Nanobody design against a heme biosynthesis enzyme from Cytophagales

Target sequence: MNPDRVKQLEKFLQEDPNDSFSIYALALEYLPSNKLKSEELFNNLLKNHPDYIGTYYHAAALQSELGNIEKAETIYTNGISKAKELNEAHALRELQSAYTNFQFEND

Starting nanobody (both chains are numbered sequentially): QVQLQESGGGLVQPGGSLRLSCAASGSVSSINMMGWYRQPPGKQREWVATIISKGRTLYADSVKGRFAISRDNAKNTVYLQMNDLKPEDTAVYYCNAELLSGESWGQGTQVTVSS

All structures and outcomes here are computed predictions, and none has been confirmed by experiment.

1. L100Y changes a CDR3 leucine that packs against the target's Gly54, Tyr57, Ala91 and Glu94 and hydrogen-bonds through its backbone to His58. The prediction suggests unchanged binding, so the starting design remains the parent. Tyrosine keeps the backbone bond but shifts its packing to the target's Ile53 and Gly54, while binder Ser29 gains a hydrogen bond to His90. These gains and losses may simply cancel.

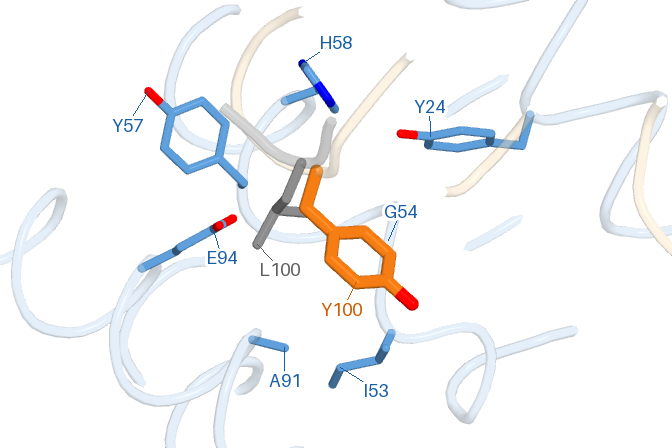
L100Y with the old side chain in gray, the new one in orange and target residues, including Ile53, Gly54 and His58, in blue. Dashes in these pictures mark polar contacts in a single prediction; some don't hold up in repeat predictions, and the text doesn't count them.

2. R56G+L100I changes the same leucine and a CDR2 arginine that lies against the target's Phe12 and forms salt bridges with Glu15 and Asp19. According to the prediction, this variant binds worse than the parent, and it is dropped. No reliable bound structure emerges. Glycine can supply neither charge nor side-chain packing, a plausible cause, although the two changes are not separated.

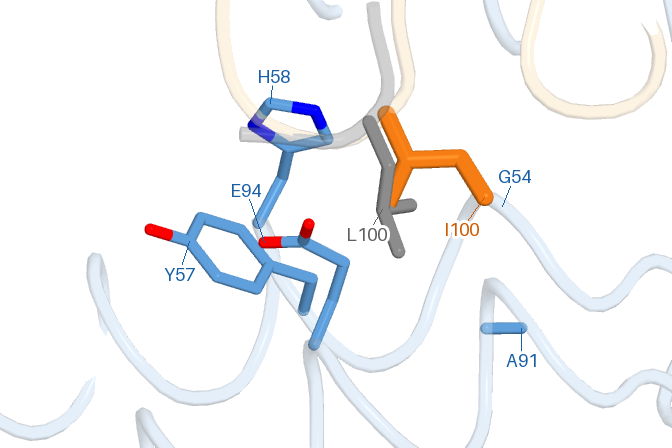
L100I beside target Tyr57, His58 and Ala91.

3. S53G+E98R changes CDR2 Ser53, which has no stable contact, and CDR3 Glu98, which forms a salt bridge with the target's Arg5. Relative to the parent, the variant is predicted to bind far better, and it becomes the new parent. Gly53 grazes the target's Phe21, Arg98 packs against Leu28, and binder Asn32 gains a hydrogen bond to target Tyr52. The salt bridge disappears, as do contacts from binder Met33 to Phe21, Tyr37 to Arg5 and Trp47 to Asn2. The binder may be settling into a better fit, but neither change can be credited alone.

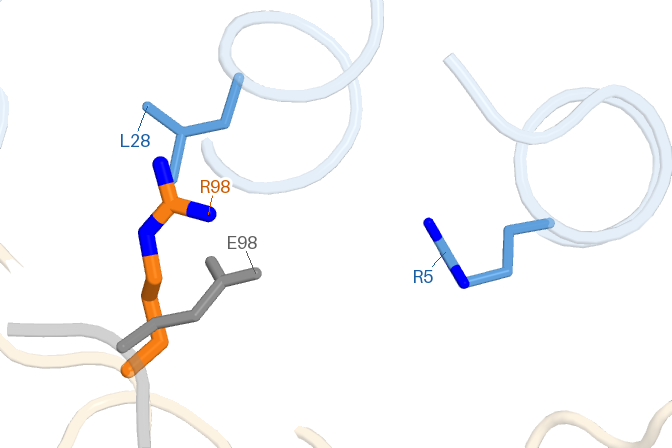
E98R with target Arg5 and Leu28.

4. N32S+L100I changes CDR1 Asn32, which touches the target's Tyr24 and hydrogen-bonds to its Tyr52, along with Leu100 at the target's Tyr57 and Ala91. Modelling suggests better binding, and both changes are carried forward. Serine keeps only the Tyr24 contact. Isoleucine holds Tyr57, Ala91 and the His58 bond but leaves target Gly54 and Glu94, and binder Arg56 gains a hydrogen bond to the Phe12 backbone. Fit may matter more here than extent of contact, though either change could be responsible.

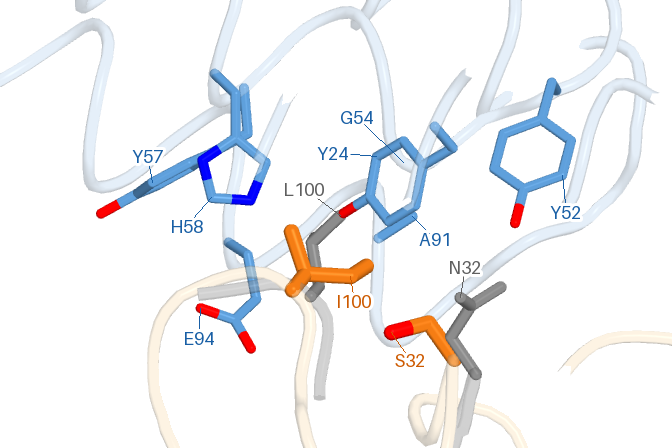
N32S+L100I with target Tyr24, Tyr52, Tyr57 and Ala91.

5. K54G removes a CDR2 lysine that makes no lasting contact with the target. According to the prediction, the variant binds better, and it becomes the parent. The new glycine only brushes the target's Phe21, and binder Arg56 loses its bond to the Phe12 backbone, so contacts do not explain the gain. A second consecutive glycine may let the loop take a more comfortable shape.

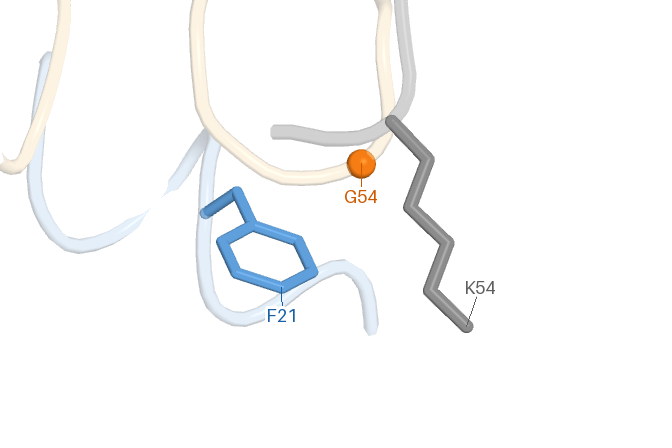
K54G near target Phe21.

6. S27N+Y59Q changes CDR1 Ser27, in slight contact with the target's His90, and CDR2 Tyr59, whose backbone hydrogen-bonds to the target's Gln8. Relative to the parent, predicted binding is about the same, and neither change is kept. Both contacts persist, and binder Asp61 adds a backbone bond to Asp4. A bond made by the main chain can survive a new side chain, which probably explains the tolerance at 59.

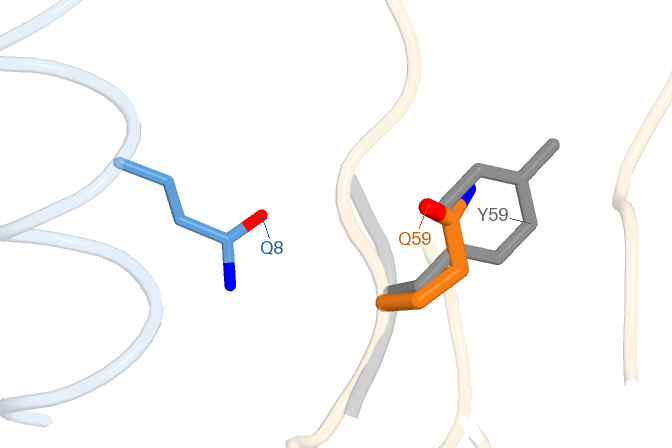
Y59Q beside target Gln8.

7. I52L+R98Q changes CDR2 Ile52, which rests on the target's Phe21 and Ser22, and Arg98, which rests on its Leu28. Modelling suggests unchanged binding, so the parent stays. Leucine keeps both contacts and also reaches Phe12, glutamine still packs against Leu28, and the bond from binder Asp61 to Asp4 appears again. Position 98 therefore seems not to require a positive charge.

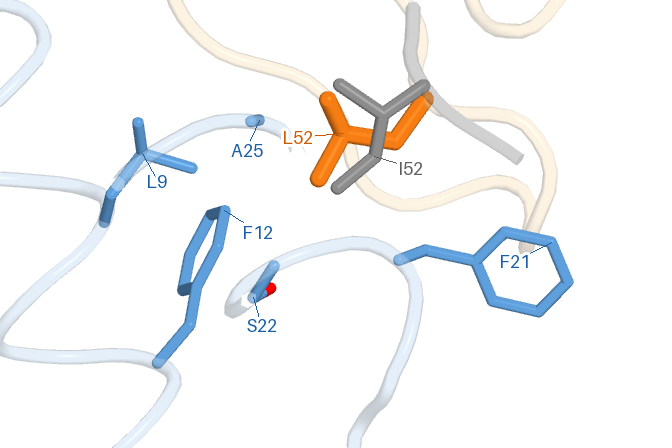
I52L among target Phe12, Phe21 and Ser22.

8. I52L+G53I pairs the same change at Ile52 with one at binder Gly53, which grazes the target's Phe21. According to the prediction, the variant binds much like the parent, which is retained. Ile53 now packs against Phe21, while Leu52 keeps only Ser22. One hydrophobic side chain appears to take over the aromatic ring from its neighbor, with no net benefit.

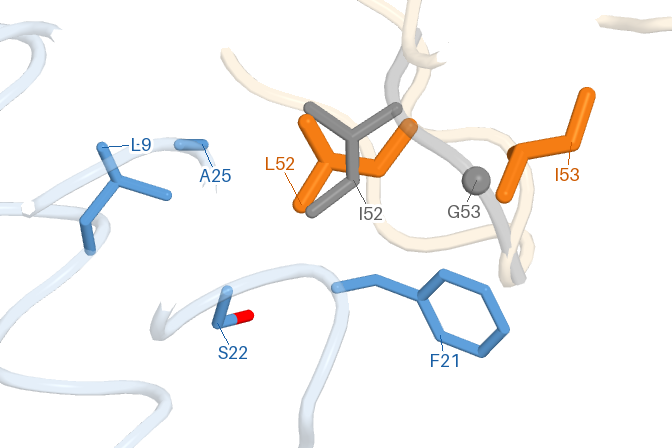
I52L+G53I with target Phe21 and Ser22.

9. S32N+R56P changes Ser32, which lies against the target's Tyr24, and Arg56, the partner of the target's Phe12, Glu15 and Asp19. Relative to the parent, predicted binding is far worse, and the variant is discarded. Asparagine recovers the hydrogen bond to target Tyr52. Proline still touches Phe12 but forms no salt bridges, and binder Ile52 loses Ser22. The missing charge is a likely cause, though proline's rigidity and the return to asparagine may contribute.

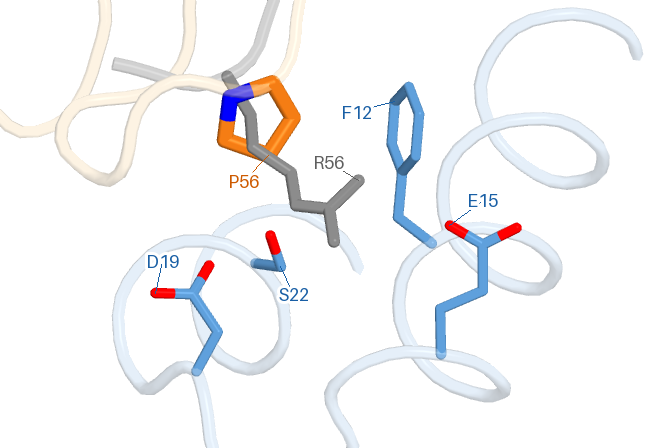
R56P with target Phe12, Glu15 and Asp19.

10. R56Y+S101P changes Arg56 again, together with CDR3 Ser101, which touches the target's Tyr57 and hydrogen-bonds to its Glu94. Modelling suggests far poorer binding, so the parent stands. The variant has no dependable pose from which to read contacts. Tyrosine lacks arginine's charge and proline lacks serine's hydroxyl, so polar anchors in two loops are presumably lost at once.

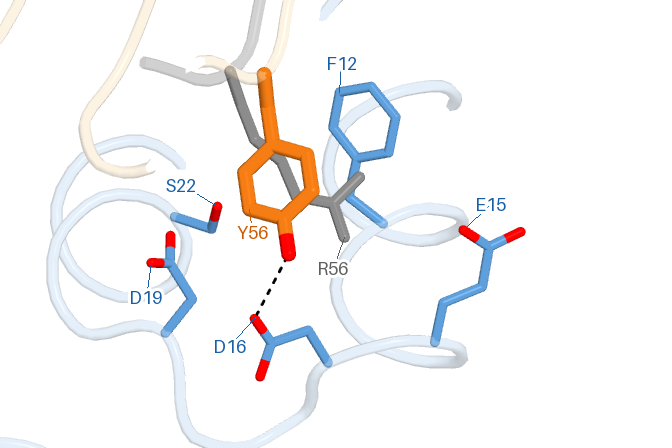
R56Y near target Phe12, Glu15 and Asp19.

11. G53L+I100Y changes binder Gly53, at the edge of the target's Phe21, and Ile100, which packs against the target's Tyr57 and Ala91. According to the prediction, the variant binds worse, and it is set aside. Leucine packs against Phe21, while tyrosine keeps Ala91 and the His58 bond but exchanges Tyr57 for target Gly54. Since position 53 tolerated isoleucine in variant 8, the change at 100 is the likelier cause.

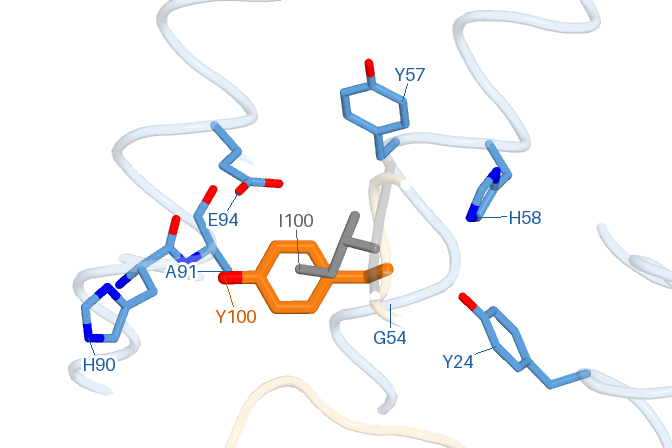
I100Y with target Gly54, Tyr57, His58 and Ala91.

12. I52V+Y59E shortens Ile52, which sits on the target's Phe21 and Ser22, and puts an acid in place of Tyr59, whose backbone bonds to Gln8. Relative to the parent, the variant is expected to bind worse, and it is not kept. Valine loses Phe21 and only skims the target's Leu9, Ser22 and Ala25. The Gln8 bond survives, and binder Asp61 bonds to Asp4. Valine is probably too small to fill the space, although the added negative charge could also matter.

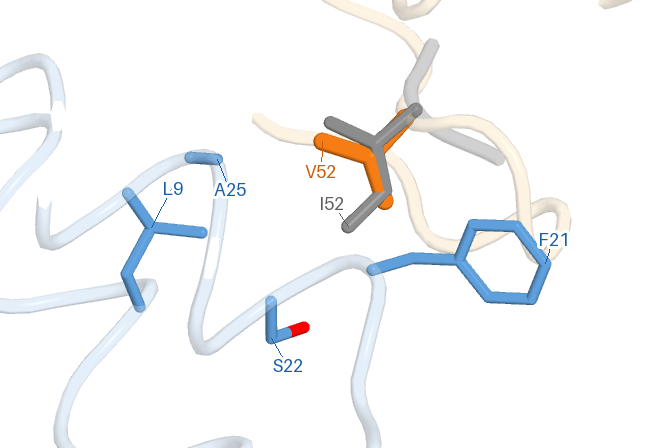
I52V among target Leu9, Phe21, Ser22 and Ala25.

13. S32W+R56Y places aromatic rings at Ser32, next to the target's Tyr24, and at the salt-bridging Arg56. Modelling suggests far poorer binding, and the parent is unchanged. Tryptophan spreads over the target's Tyr24, Ala25 and Leu28, while tyrosine touches Phe12 and Asp19 and hydrogen-bonds to Asp16. Binder Met33 loses Ala25, and Arg98 leaves Leu28 and lies near the target's like-charged Arg5. The new packing apparently cannot make up for displaced neighbors and lost salt bridges.

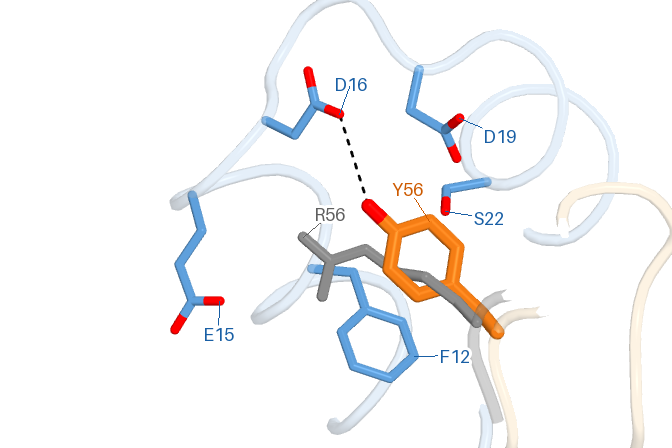
R56Y with target Phe12, Glu15, Asp16 and Asp19.

14. G53F adds a ring at binder Gly53, which lightly touches the target's Phe21. According to the prediction, the variant binds about as well as the parent, so glycine stays. Despite its size, phenylalanine also only grazes Phe21, and binder Ile52 loses Ser22. Position 53 seems to have room for bulk but little to gain from it.

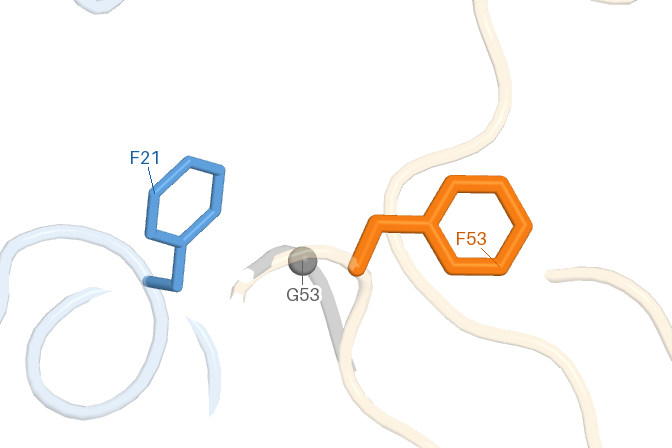
G53F beside target Phe21.

15. M33Q+Y59R changes CDR1 Met33, which packs against the target's Ala25, and Tyr59, the backbone partner of the target's Gln8. Relative to the parent, predicted binding hardly differs, and neither change is adopted. Glutamine makes only slight contact with Ala25, arginine preserves the Gln8 bond, and binder Asp61 again bonds to Asp4. Neither original side chain appears essential.

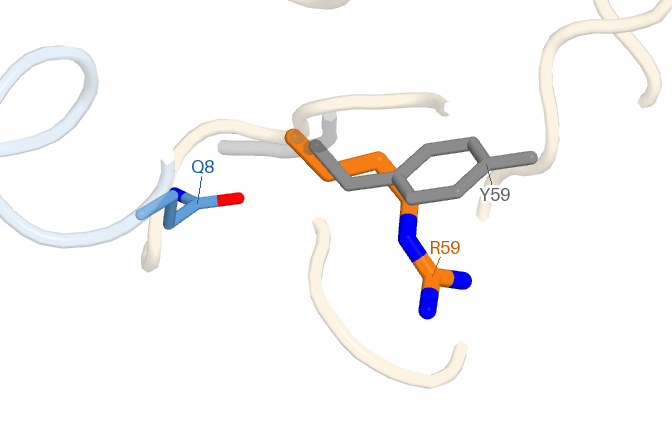
Y59R beside target Gln8.

16. G54P+I100L changes binder Gly54, which brushes the target's Phe21, and Ile100, which lies on the target's Tyr57 and Ala91. Modelling suggests poorer binding, so the parent is retained. Proline packs against Phe21, but binder Ile52 loses that ring. Leucine keeps Tyr57 and the His58 bond, trading Ala91 for the target's Gly54 and Glu94. A stiffer CDR2, a poorer fit at 100, or both could be responsible.

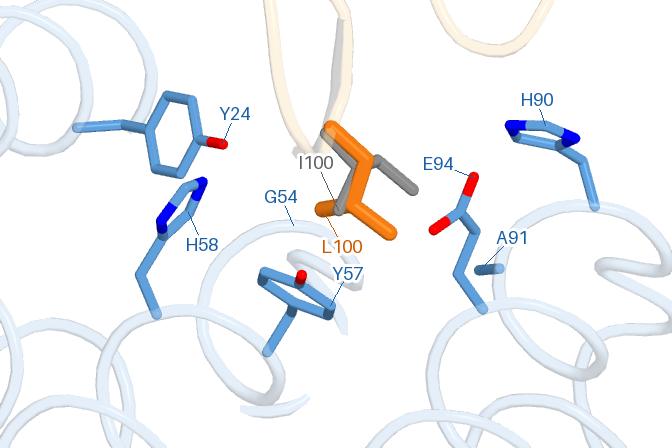
I100L with target Gly54, Tyr57, Ala91 and Glu94.

17. I52F+R56M enlarges Ile52, which rests on the target's Phe21 and Ser22, and removes the charge that Arg56 presents to Glu15 and Asp19. According to the prediction, the variant binds far worse, and it is dropped. Phenylalanine contacts the target's Leu9, Phe21 and Ala25, while methionine keeps only Phe12. At the target's Arg5, binder Tyr37 gains a hydrogen bond and Leu58 loses contact. Methionine mimics arginine's long chain without its charge, so the salt bridges are again implicated, though crowding at 52 may add to the loss.

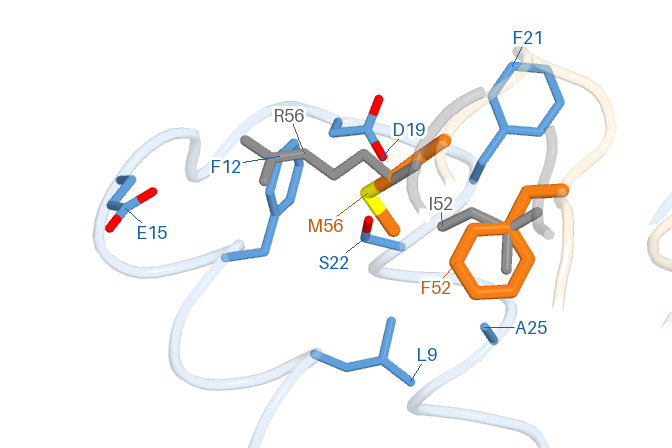
I52F+R56M with target Leu9, Phe12, Glu15, Asp19 and Phe21.

18. L58Y changes a CDR2 leucine nestled among the target's Arg5, Gln8, Leu9 and Phe12. Relative to the parent, predicted binding is far worse, so leucine stays. No trustworthy complex is obtained, but this single change isolates the position. A larger, rigid ring with a polar tip probably cannot fit against this stretch of target helix.

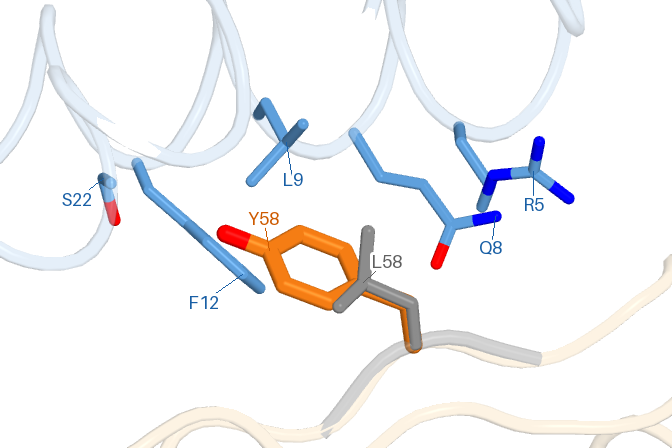
L58Y laid onto the parent's pose, with target Arg5, Gln8, Leu9 and Phe12.

The best design is variant 5, which carries N32S+S53G+K54G+E98R+L100I and is predicted to bind far better than the starting nanobody, with a confidently modelled interface.

Final sequence: QVQLQESGGGLVQPGGSLRLSCAASGSVSSISMMGWYRQPPGKQREWVATIIGGGRTLYADSVKGRFAISRDNAKNTVYLQMNDLKPEDTAVYYCNARLISGESWGQGTQVTVSS

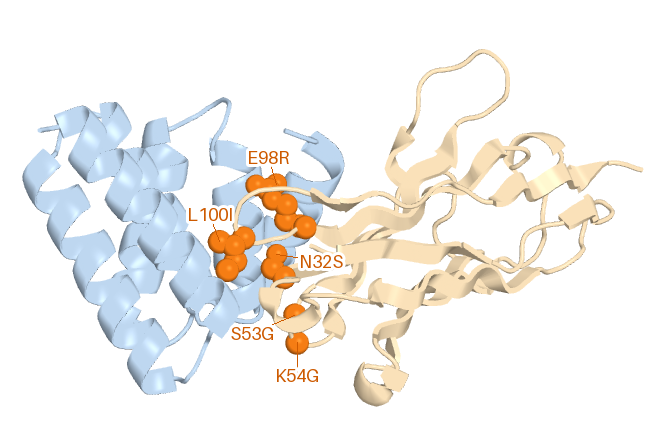
The final complex, with the target in pale blue, the binder in pale orange and side chains that differ from the start as orange spheres.

Against this largely helical surface, the predictions favor a CDR2 that combines snug aliphatic packing with a well-placed positive charge. Leu58 fits beside the target's Leu9 and Phe12, isoleucine or leucine at 52 covers the area around Phe21 and Ser22, and Arg56 pairs with Glu15 and Asp19. Every variant lacking Arg56 fares worse, although each also carries a second change. Glycine is favored over lysine at binder position 54, while 53 is permissive.

In CDR3, the predictions favor Ile100 against the target's Tyr57 and Ala91, Ser101 bonded to Glu94, and arginine or glutamine at 98 against Leu28. In CDR1, a small Ser32 suits the target's Tyr24. These preferences rest on paired changes and are less certain. Binder position 59 contributes through its backbone and accepts glutamine or arginine.

The predictions argue most directly against tyrosine at 58 and most consistently against removing the charge at 56. More tentatively, they disfavor valine at 52, tryptophan at 32 and proline at 54 or 101. Added contact alone is a poor guide to predicted binding on this target.